The binder covered a surface of the STAS/SEC14 domain-containing protein from Microscilla marina made up of helices, strands and loops, with hydrophobic side chains lying beside polar and charged ones. The starting design was a helical minibinder of 85 residues. All structures and binding outcomes described here were computed, not measured.

Target sequence: MPPPVFGVFTGKNKHLISLQQPSNYSLLFHYLLITIMELYQNKFVKITYDQEARICIGNWTEETSTATADDFKEWNQRLVEKIEQYKPMGFLANTLNYKFIITPDLQEWSATNVFGRFAKAGVIRIALTVPEDFYSQVALEQFVDEYEGRRIKNRYFSDLGEAKTWLTSLH

Starting binder sequence: PSFDIIFYQFKPYLGDRIKGAINEESLKEFQKYFAEQKEELQKKAEKIEKLDIDFDEKEEKIWKEYKKFQKKVEEKLDELIKRNQ

Co-folded model of the target and the binder:
């Protein structure tokens, strides 16, 4: 197999890597790293951007069980900053391991400081992955996409692959 | 506001309050009440979305209706918890 030159793009979050190895597996791994950009990480969340799909991905961890209200505000502030910077068409919230219980006061804070900014940045779809026992509740399913005036369409999934497929099904 | 995301956040909060606090019959009563109030909120949100006003004004009006919904639901849960004491 001929060795490809695999570059790191000179951008704030991209790099060009010159590869001497002819391994297709190693090249594929490096290619995937370039197309998926890590935007932010702490012990509670990893935020990445799939540049090809134009989706931003939030992956929350089980450490969210130890989170405070200030931790909730911080990860949402970082998230909305990245949404405004990259202007993705969709957001995938992987909440399969999410353990933080959001109080009504924090819900109001996020409505004021976060979610209006998603719509203004151009987000049109949000997919959330939830445990299957959460997804099975009938009342929650009935609320999804039930009034057409919404700026952002949201859907719940128990599988990441299905969530990603739905987010990208527009193009 | 994105009600689907806010409901996603609100449901675990309600579940945490319910756990061990009410019996099965009260839970069925609460679920019926919740569904009725959610339908009412949805109808109000649909009417607001049709108004000829800007997006920020719609979001503010819809949020006020959500807060009324939230208050009614929490008061119903308070009533049921007290009944089960």
């Amino acid at each position: 197999m001929p060795p490809p030159v695999f570059g790191v793009f000179t951008g704030k979050n991209k790099h060009l890597i010159s590869l001497q190895q002819p391994s297709n597996y190693s090249l594929l791994f490096h290619y995937l790293l370039i197309t998926i950009m890590e935007l932010y990480q702490n012990k509670f969340v990893k935020i990445t951007y799939d540049q090809e799909a134009r989706i931003c991905i939030g992956n929350w961890t089980e450490e969210t069980s130890t989170a405070t209200a200030d931790d909730f505000k911080e990860w949402n502030q970082r998230l909305v900053e990245k949404i405004e910077q990259y202007k993705p068409m969709g957001f995938l919230a992987n909440t399969l391991n999410y353990k933080f219980i959001i109080t009504p006061d924090l819900q109001e804070w996020s409505a004021t400081n976060v979610f209006g900014r998603f719509a203004k940045a151009g987000v049109i779809r949000i997919a959330l992955t939830v445990p299957e026992d959460f997804y099975s509740q009938v009342a929650l399913e009935q609320f999804v996409d039930e009034y057409e005036g919404r700026r952002i369409k949201n859907r719940y999934f128990s599988d990441l692959g299905e969530a990603k497929t739905w987010l990208t099904s527009l193009h | 506001p994105s009600f689907d995301i806010i409901f996603y956040q609100f449901k675990p909060y309600l579940g945490d309050r319910i756990k061990g606090a009410i019996n099965e019959e009260s839970l069925k009563e609460f679920q019926k009440y919740f569904a009725e109030q959610k339908e009412e909120l949805q109808k109000k949100a649909e009417k607001i979305e049709k108004l000829d006003i800007d997006f920020d004004e719609k979001e503010e009006k819809i949020w006020k209706e959500y807060k009324k919904f939230q208050k009614k639901v929490e008061e119903k849960l308070d009533e049921l918890i007290k009944r089960n004491q």

Each round made replacements in the parent sequence, the best binder up to that point, and was compared with it.

## Round 1

With Asp4Glu/Glu74His, the modelled interface deteriorated sharply. Binder Asp4, in helix 1, had touched target Phe143 and Asn154 and made a backbone hydrogen bond to Tyr156. Binder Glu74, in helix 3, had only grazed target Pro104. The variant could not be placed reliably, so its contacts were unknown and neither replacement could be singled out.

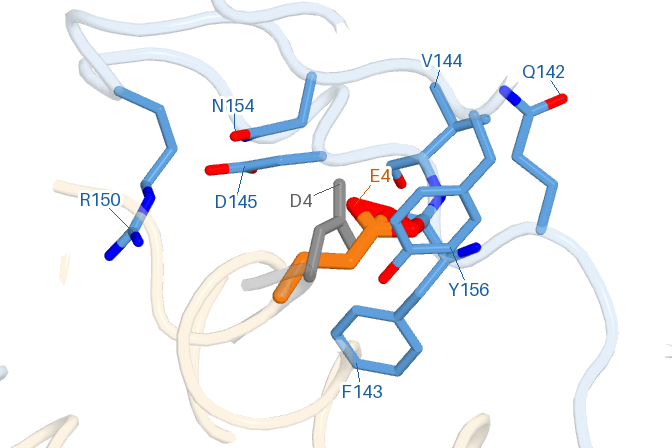
Asp4Glu near target Phe143, Asp145, Asn154 and Tyr156, with the old side chain gray, the new one orange and target residues blue. Here and below, any dashes link polar atoms that lie close in one sampled model; the text follows the consensus of the predictions, so the two can differ.

## Round 2

Ala45Trp left the prediction about level and was not kept. In binder helix 2, alanine had touched target Tyr147, and tryptophan reached Phe143 as well. Binder Gln70 meanwhile lost target Pro104, which may have offset the added aromatic contact.

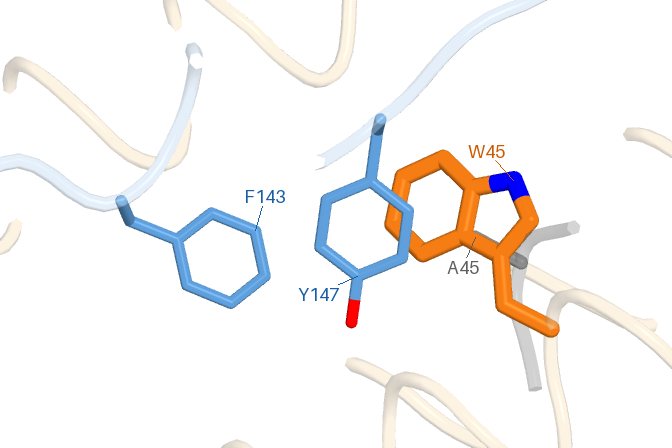
Ala45Trp beside target Phe143 and Tyr147.

## Round 3

Ser2Asn came out ahead in the prediction and entered the parent sequence. In the binder's N-terminal loop, serine had hydrogen-bonded to target Arg150 and Asn154, whereas asparagine bonded only to Asn154. An amide may pair better with another amide, but the contacts alone did not explain the gain.

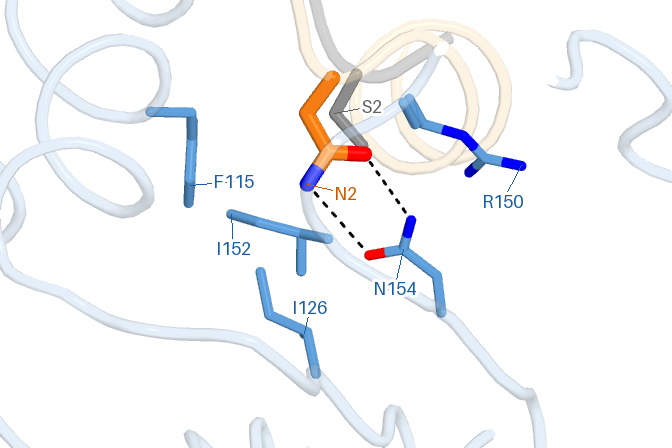
Ser2Asn with target Phe115, Arg150 and Asn154.

## Round 4

The calculation strongly disfavored Phe3Tyr/Tyr13Ala. In binder helix 1, Phe3 had rested against target Tyr147, and Tyr13 against Ile101, Thr103 and Pro104. No dependable binding arrangement emerged. Losing the ring at position 13 was a plausible cause, although the new hydroxyl at position 3 could also have mattered.

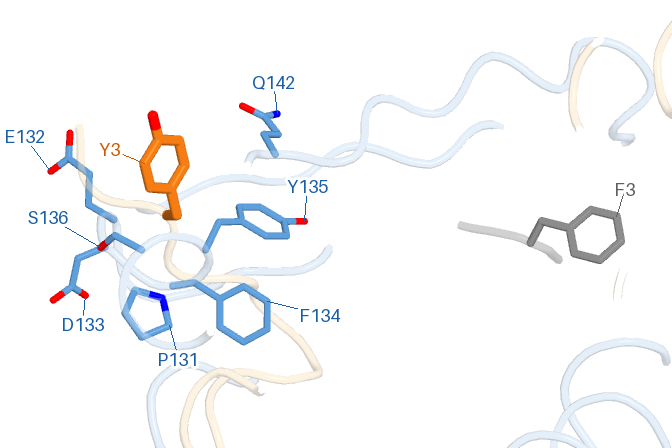
Phe3Tyr, laid onto the earlier design's pose, with target Phe134, Tyr135 and Gln142.

## Round 5

Gln9Asn gave a poorer predicted binder. Like glutamine, the asparagine in binder helix 1 touched target Ile102 and Gln107, and it added a backbone hydrogen bond to Gln107. Nearby, binder Tyr8 lost target Thr95, and binder Phe10 shifted from target Gln107 to Pro104. The shorter side chain probably filled this site less well.

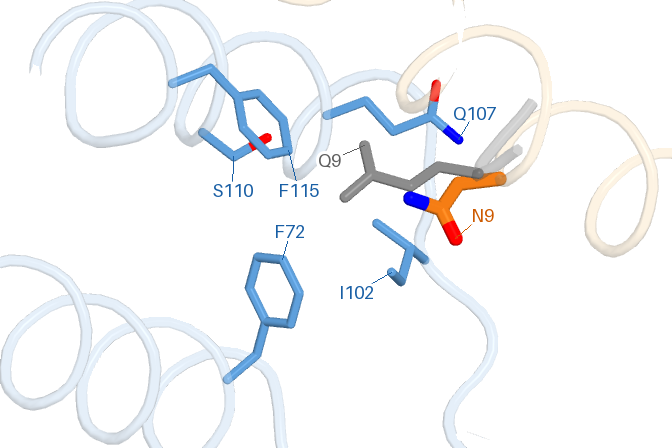
Gln9Asn beside target Ile102 and Gln107.

## Round 6

Gln9Trp improved the modelled interface and was carried forward. The tryptophan kept glutamine's contacts with target Ile102 and Gln107 and extended to Phe72, Ser110 and Phe115. Together with the asparagine result, this suggested a roomy, partly aromatic pocket that rewarded filling. The gain came even though binder Tyr8 lost its hydrogen bond to target Thr95.

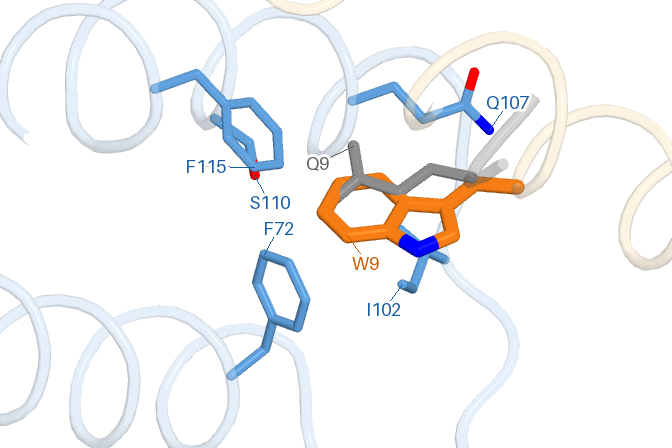
Gln9Trp among target Phe72, Ile102, Gln107, Ser110 and Phe115.

## Round 7

Ile5Val/Lys11Leu fell behind in the prediction. In binder helix 1, Ile5 had nestled against target Phe115, Ile126, Leu128 and Asn154, but valine reached only Phe115 and Leu128. Binder Lys11 had lain against target Val138, while leucine merely brushed Val138 and Leu140. Both replacements loosened the packing, so either could have contributed.

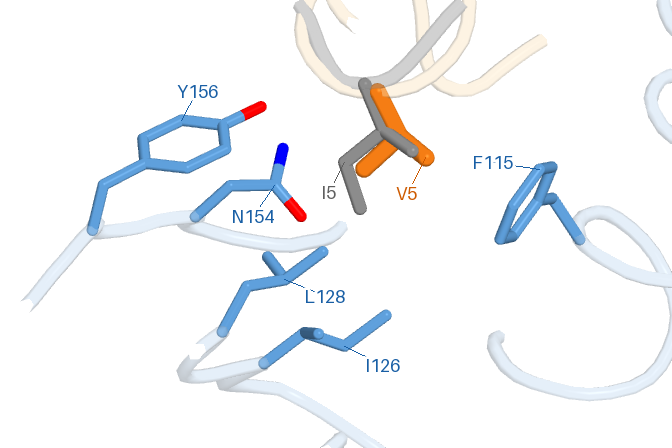
Ile5Val with target Phe115, Ile126, Leu128 and Asn154.

## Round 8

Asp4Val/Gln70Tyr was a much poorer predicted binder. Binder Asp4 had been hydrogen-bonded to target Tyr156, and binder Gln70, in helix 3, to target Gln107. Valine has no side-chain group for such a bond, and tyrosine is much bulkier than glutamine. With the variant's placement uncertain, the cause remained open.

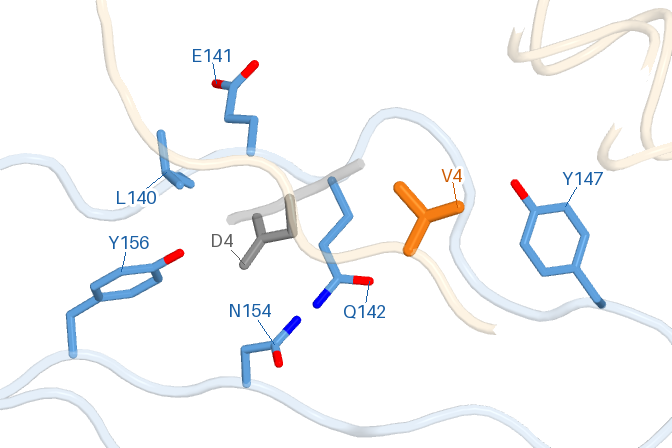
Asp4Val, laid onto the earlier design's pose, with target Gln142, Asn154 and Tyr156.

## Round 9

Tyr8Lys/Asp54Glu made the modelled interface deteriorate severely. Binder Tyr8, in helix 1, had lain against target Val130 and Tyr156, while Asp54, in a binder loop, had no lasting target contact. The variant found no trustworthy position. Putting a charge where a ring had covered hydrophobic surface was the likelier cause, though it was not tested alone.

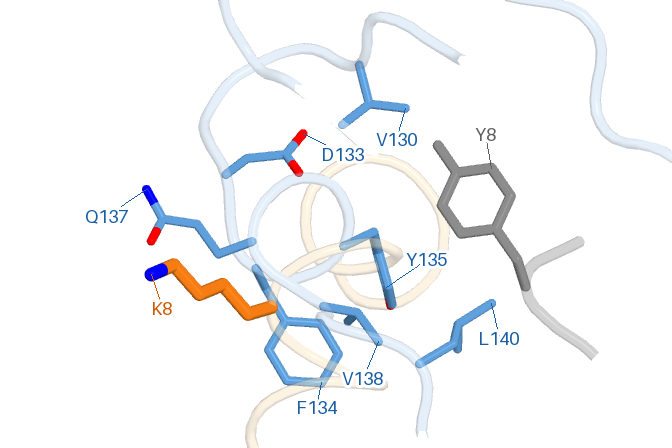
Tyr8Lys, laid onto the earlier design's pose, with target Val130, Phe134 and Val138.

## Round 10

The calculation showed no real preference for Ala45Ile, and alanine stayed. Binder Ala45 had by now only skimmed target Val144, whereas isoleucine settled against Phe143. As with tryptophan, extra hydrophobic bulk here brought no predicted benefit, suggesting a tolerant edge of the interface.

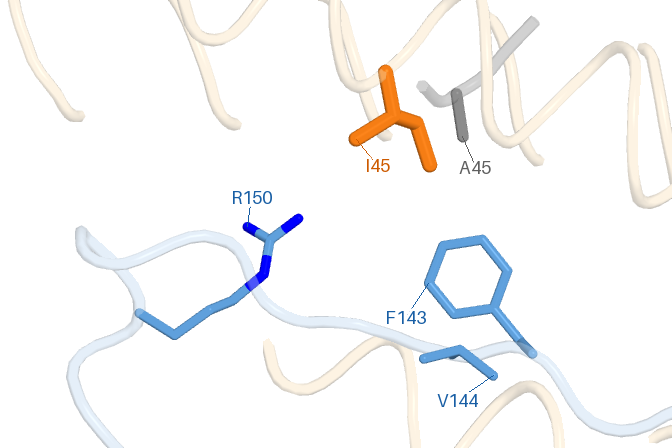
Ala45Ile near target Phe143 and Val144.

## Round 11

Tyr8Glu/Tyr13Met came out far behind in the prediction. It removed the binder rings that had covered target Val130 and Tyr156 (Tyr8) and Ile101, Thr103 and Pro104 (Tyr13). No credible complex was obtained. The result was consistent with a need for aromatic side chains at these positions, but could not separate the two.

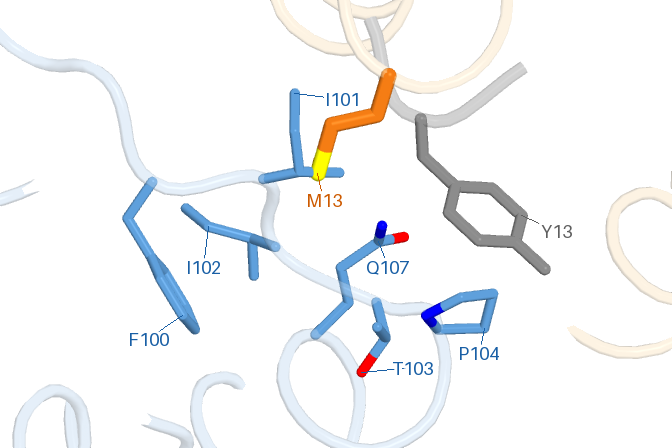
Tyr13Met, laid onto the earlier design's pose, with target Ile101, Thr103 and Pro104.

## Round 12

Ala45Glu/Glu49Asp was heavily disfavored by the calculation. In binder helix 2, Ala45 and Glu49 had made only glancing contact with target Val144 and Glu146, respectively. The new Glu45 touched target Phe143 and Tyr147 and formed a salt bridge with Arg150, while the new Asp49 touched Tyr147. These contacts did not explain the loss. One possibility was that added negative charge suited this loop poorly, since the target carries Asp145, Glu146 and Glu148 there.

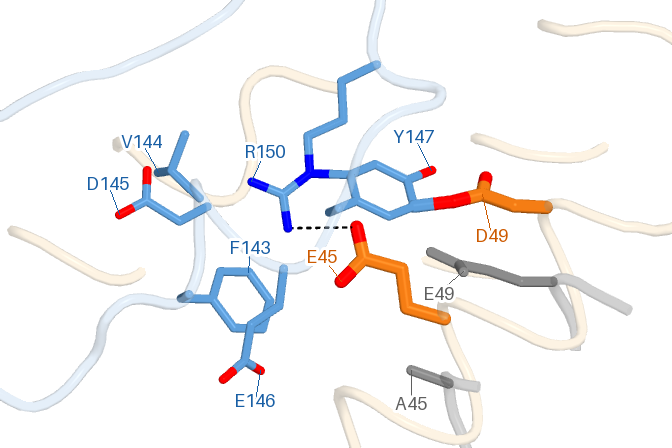
Ala45Glu/Glu49Asp with target Phe143, Asp145, Glu146, Tyr147 and Arg150.

## Round 13

The modelled interface deteriorated with Phe7Met/Leu41Ile. Binder Phe7 in helix 1 and Leu41 in helix 2 had both pressed against target Phe143. Methionine kept that contact, but isoleucine no longer held any. Poorer enclosure of the target ring, through either replacement, may have been responsible.

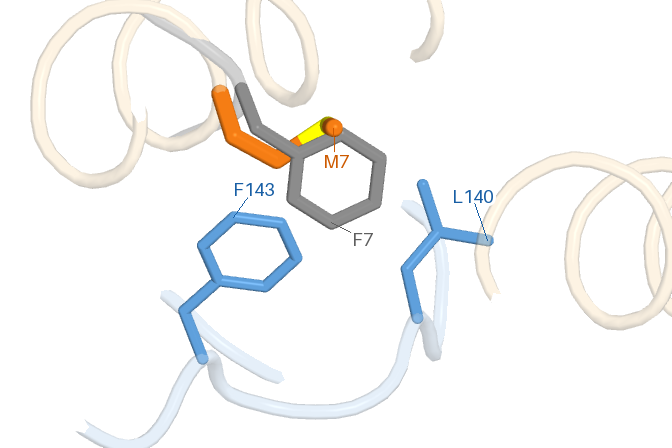
Phe7Met beside target Leu140 and Phe143.

## Round 14

Pro12Gln/Glu49Lys produced a better predicted binder, and both replacements joined the parent sequence. Position 12 in binder helix 1 only brushed target Ile101, before and after. Binder Glu49 had grazed target Glu146, whereas lysine lay against Tyr147. A positive charge may suit this acidic loop, and removing proline may have steadied the helix, but neither effect was isolated.

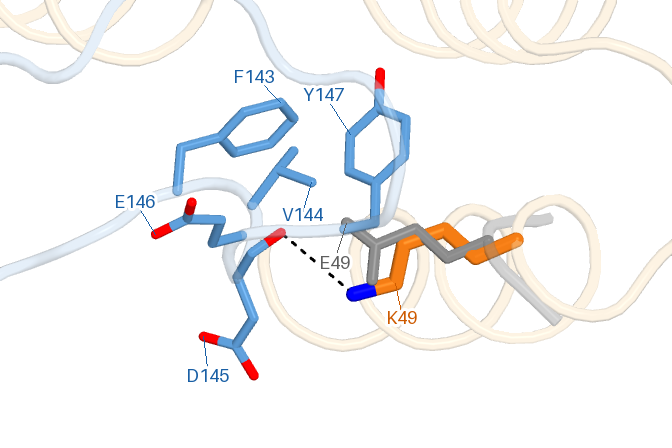
Glu49Lys near target Asp145, Glu146 and Tyr147.

## Round 15

Ile5Val/Tyr8Asp dropped far behind in the prediction. Binder Ile5 had contacted target Phe115, Ile126, Leu128 and Asn154, and binder Tyr8 had covered target Val130, Val138 and Tyr156. The variant's position was unresolved. Valine had appeared in a milder loss in round 7, so the charge at position 8 was the likelier main cause.

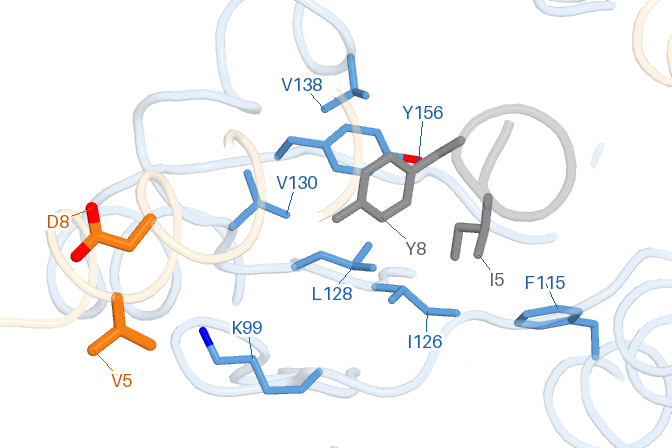
Ile5Val/Tyr8Asp, laid onto the earlier design's pose, with target Phe115, Leu128, Val130 and Tyr156.

## Round 16

Glu74Val made no appreciable difference to the prediction and was not adopted. Binder Glu74 had just reached target Pro104, and valine made no persistent contact. This tolerance pointed toward Asp4Glu as the cause in round 1, although histidine at position 74 was never tried alone.

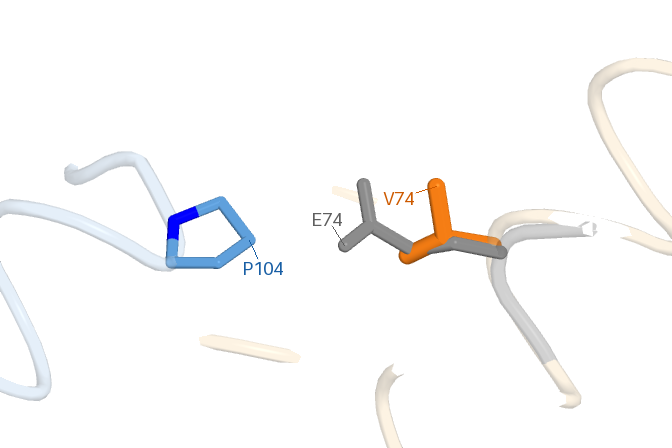
Glu74Val near target Pro104.

## The resulting design

The best design came from round 14 and carried Ser2Asn/Gln9Trp/Pro12Gln/Glu49Lys. It was a far better predicted binder than the start, and its interface was modelled with confidence.

Final binder sequence: PNFDIIFYWFKQYLGDRIKGAINEESLKEFQKYFAEQKEELQKKAEKIKKLDIDFDEKEEKIWKEYKKFQKKVEEKLDELIKRNQ

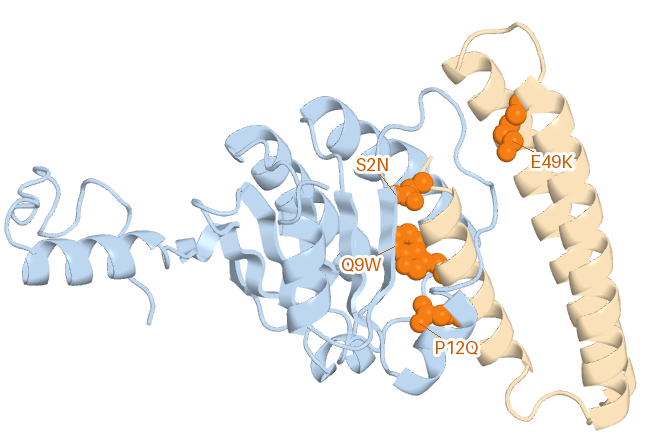
The whole final complex, with the target pale blue, the binder pale orange and the side chains that differ from the start as orange spheres.

## What the target wants

The predictions favored an interface carried by binder helix 1. The clearest preferences, each from a lone replacement, were a large aromatic at binder position 9, filling the pocket by target Phe72, Ile102 and Phe115, and asparagine over serine at position 2, bonded to target Asn154.

Paired replacements suggested keeping binder Ile5 against target Phe115, Ile126 and Leu128, binder Tyr8 over target Val130, Val138 and Tyr156, and binder Tyr13 along target Ile101, Thr103 and Pro104. They also supported binder Phe7 and Leu41 around target Phe143, and binder Asp4, which ended up salt-bridged to target Arg150. Lysine at binder position 49, against target Tyr147, was favored together with glutamine at 12.

The calculations argued against shortening the side chain at binder position 9 and, less directly, against shrinking 5, putting a charge at 8, removing the ring at 13 or adding negative charge beside the target's acidic loop. Extra hydrophobic bulk at binder position 45 and valine at 74 offered no predicted gain.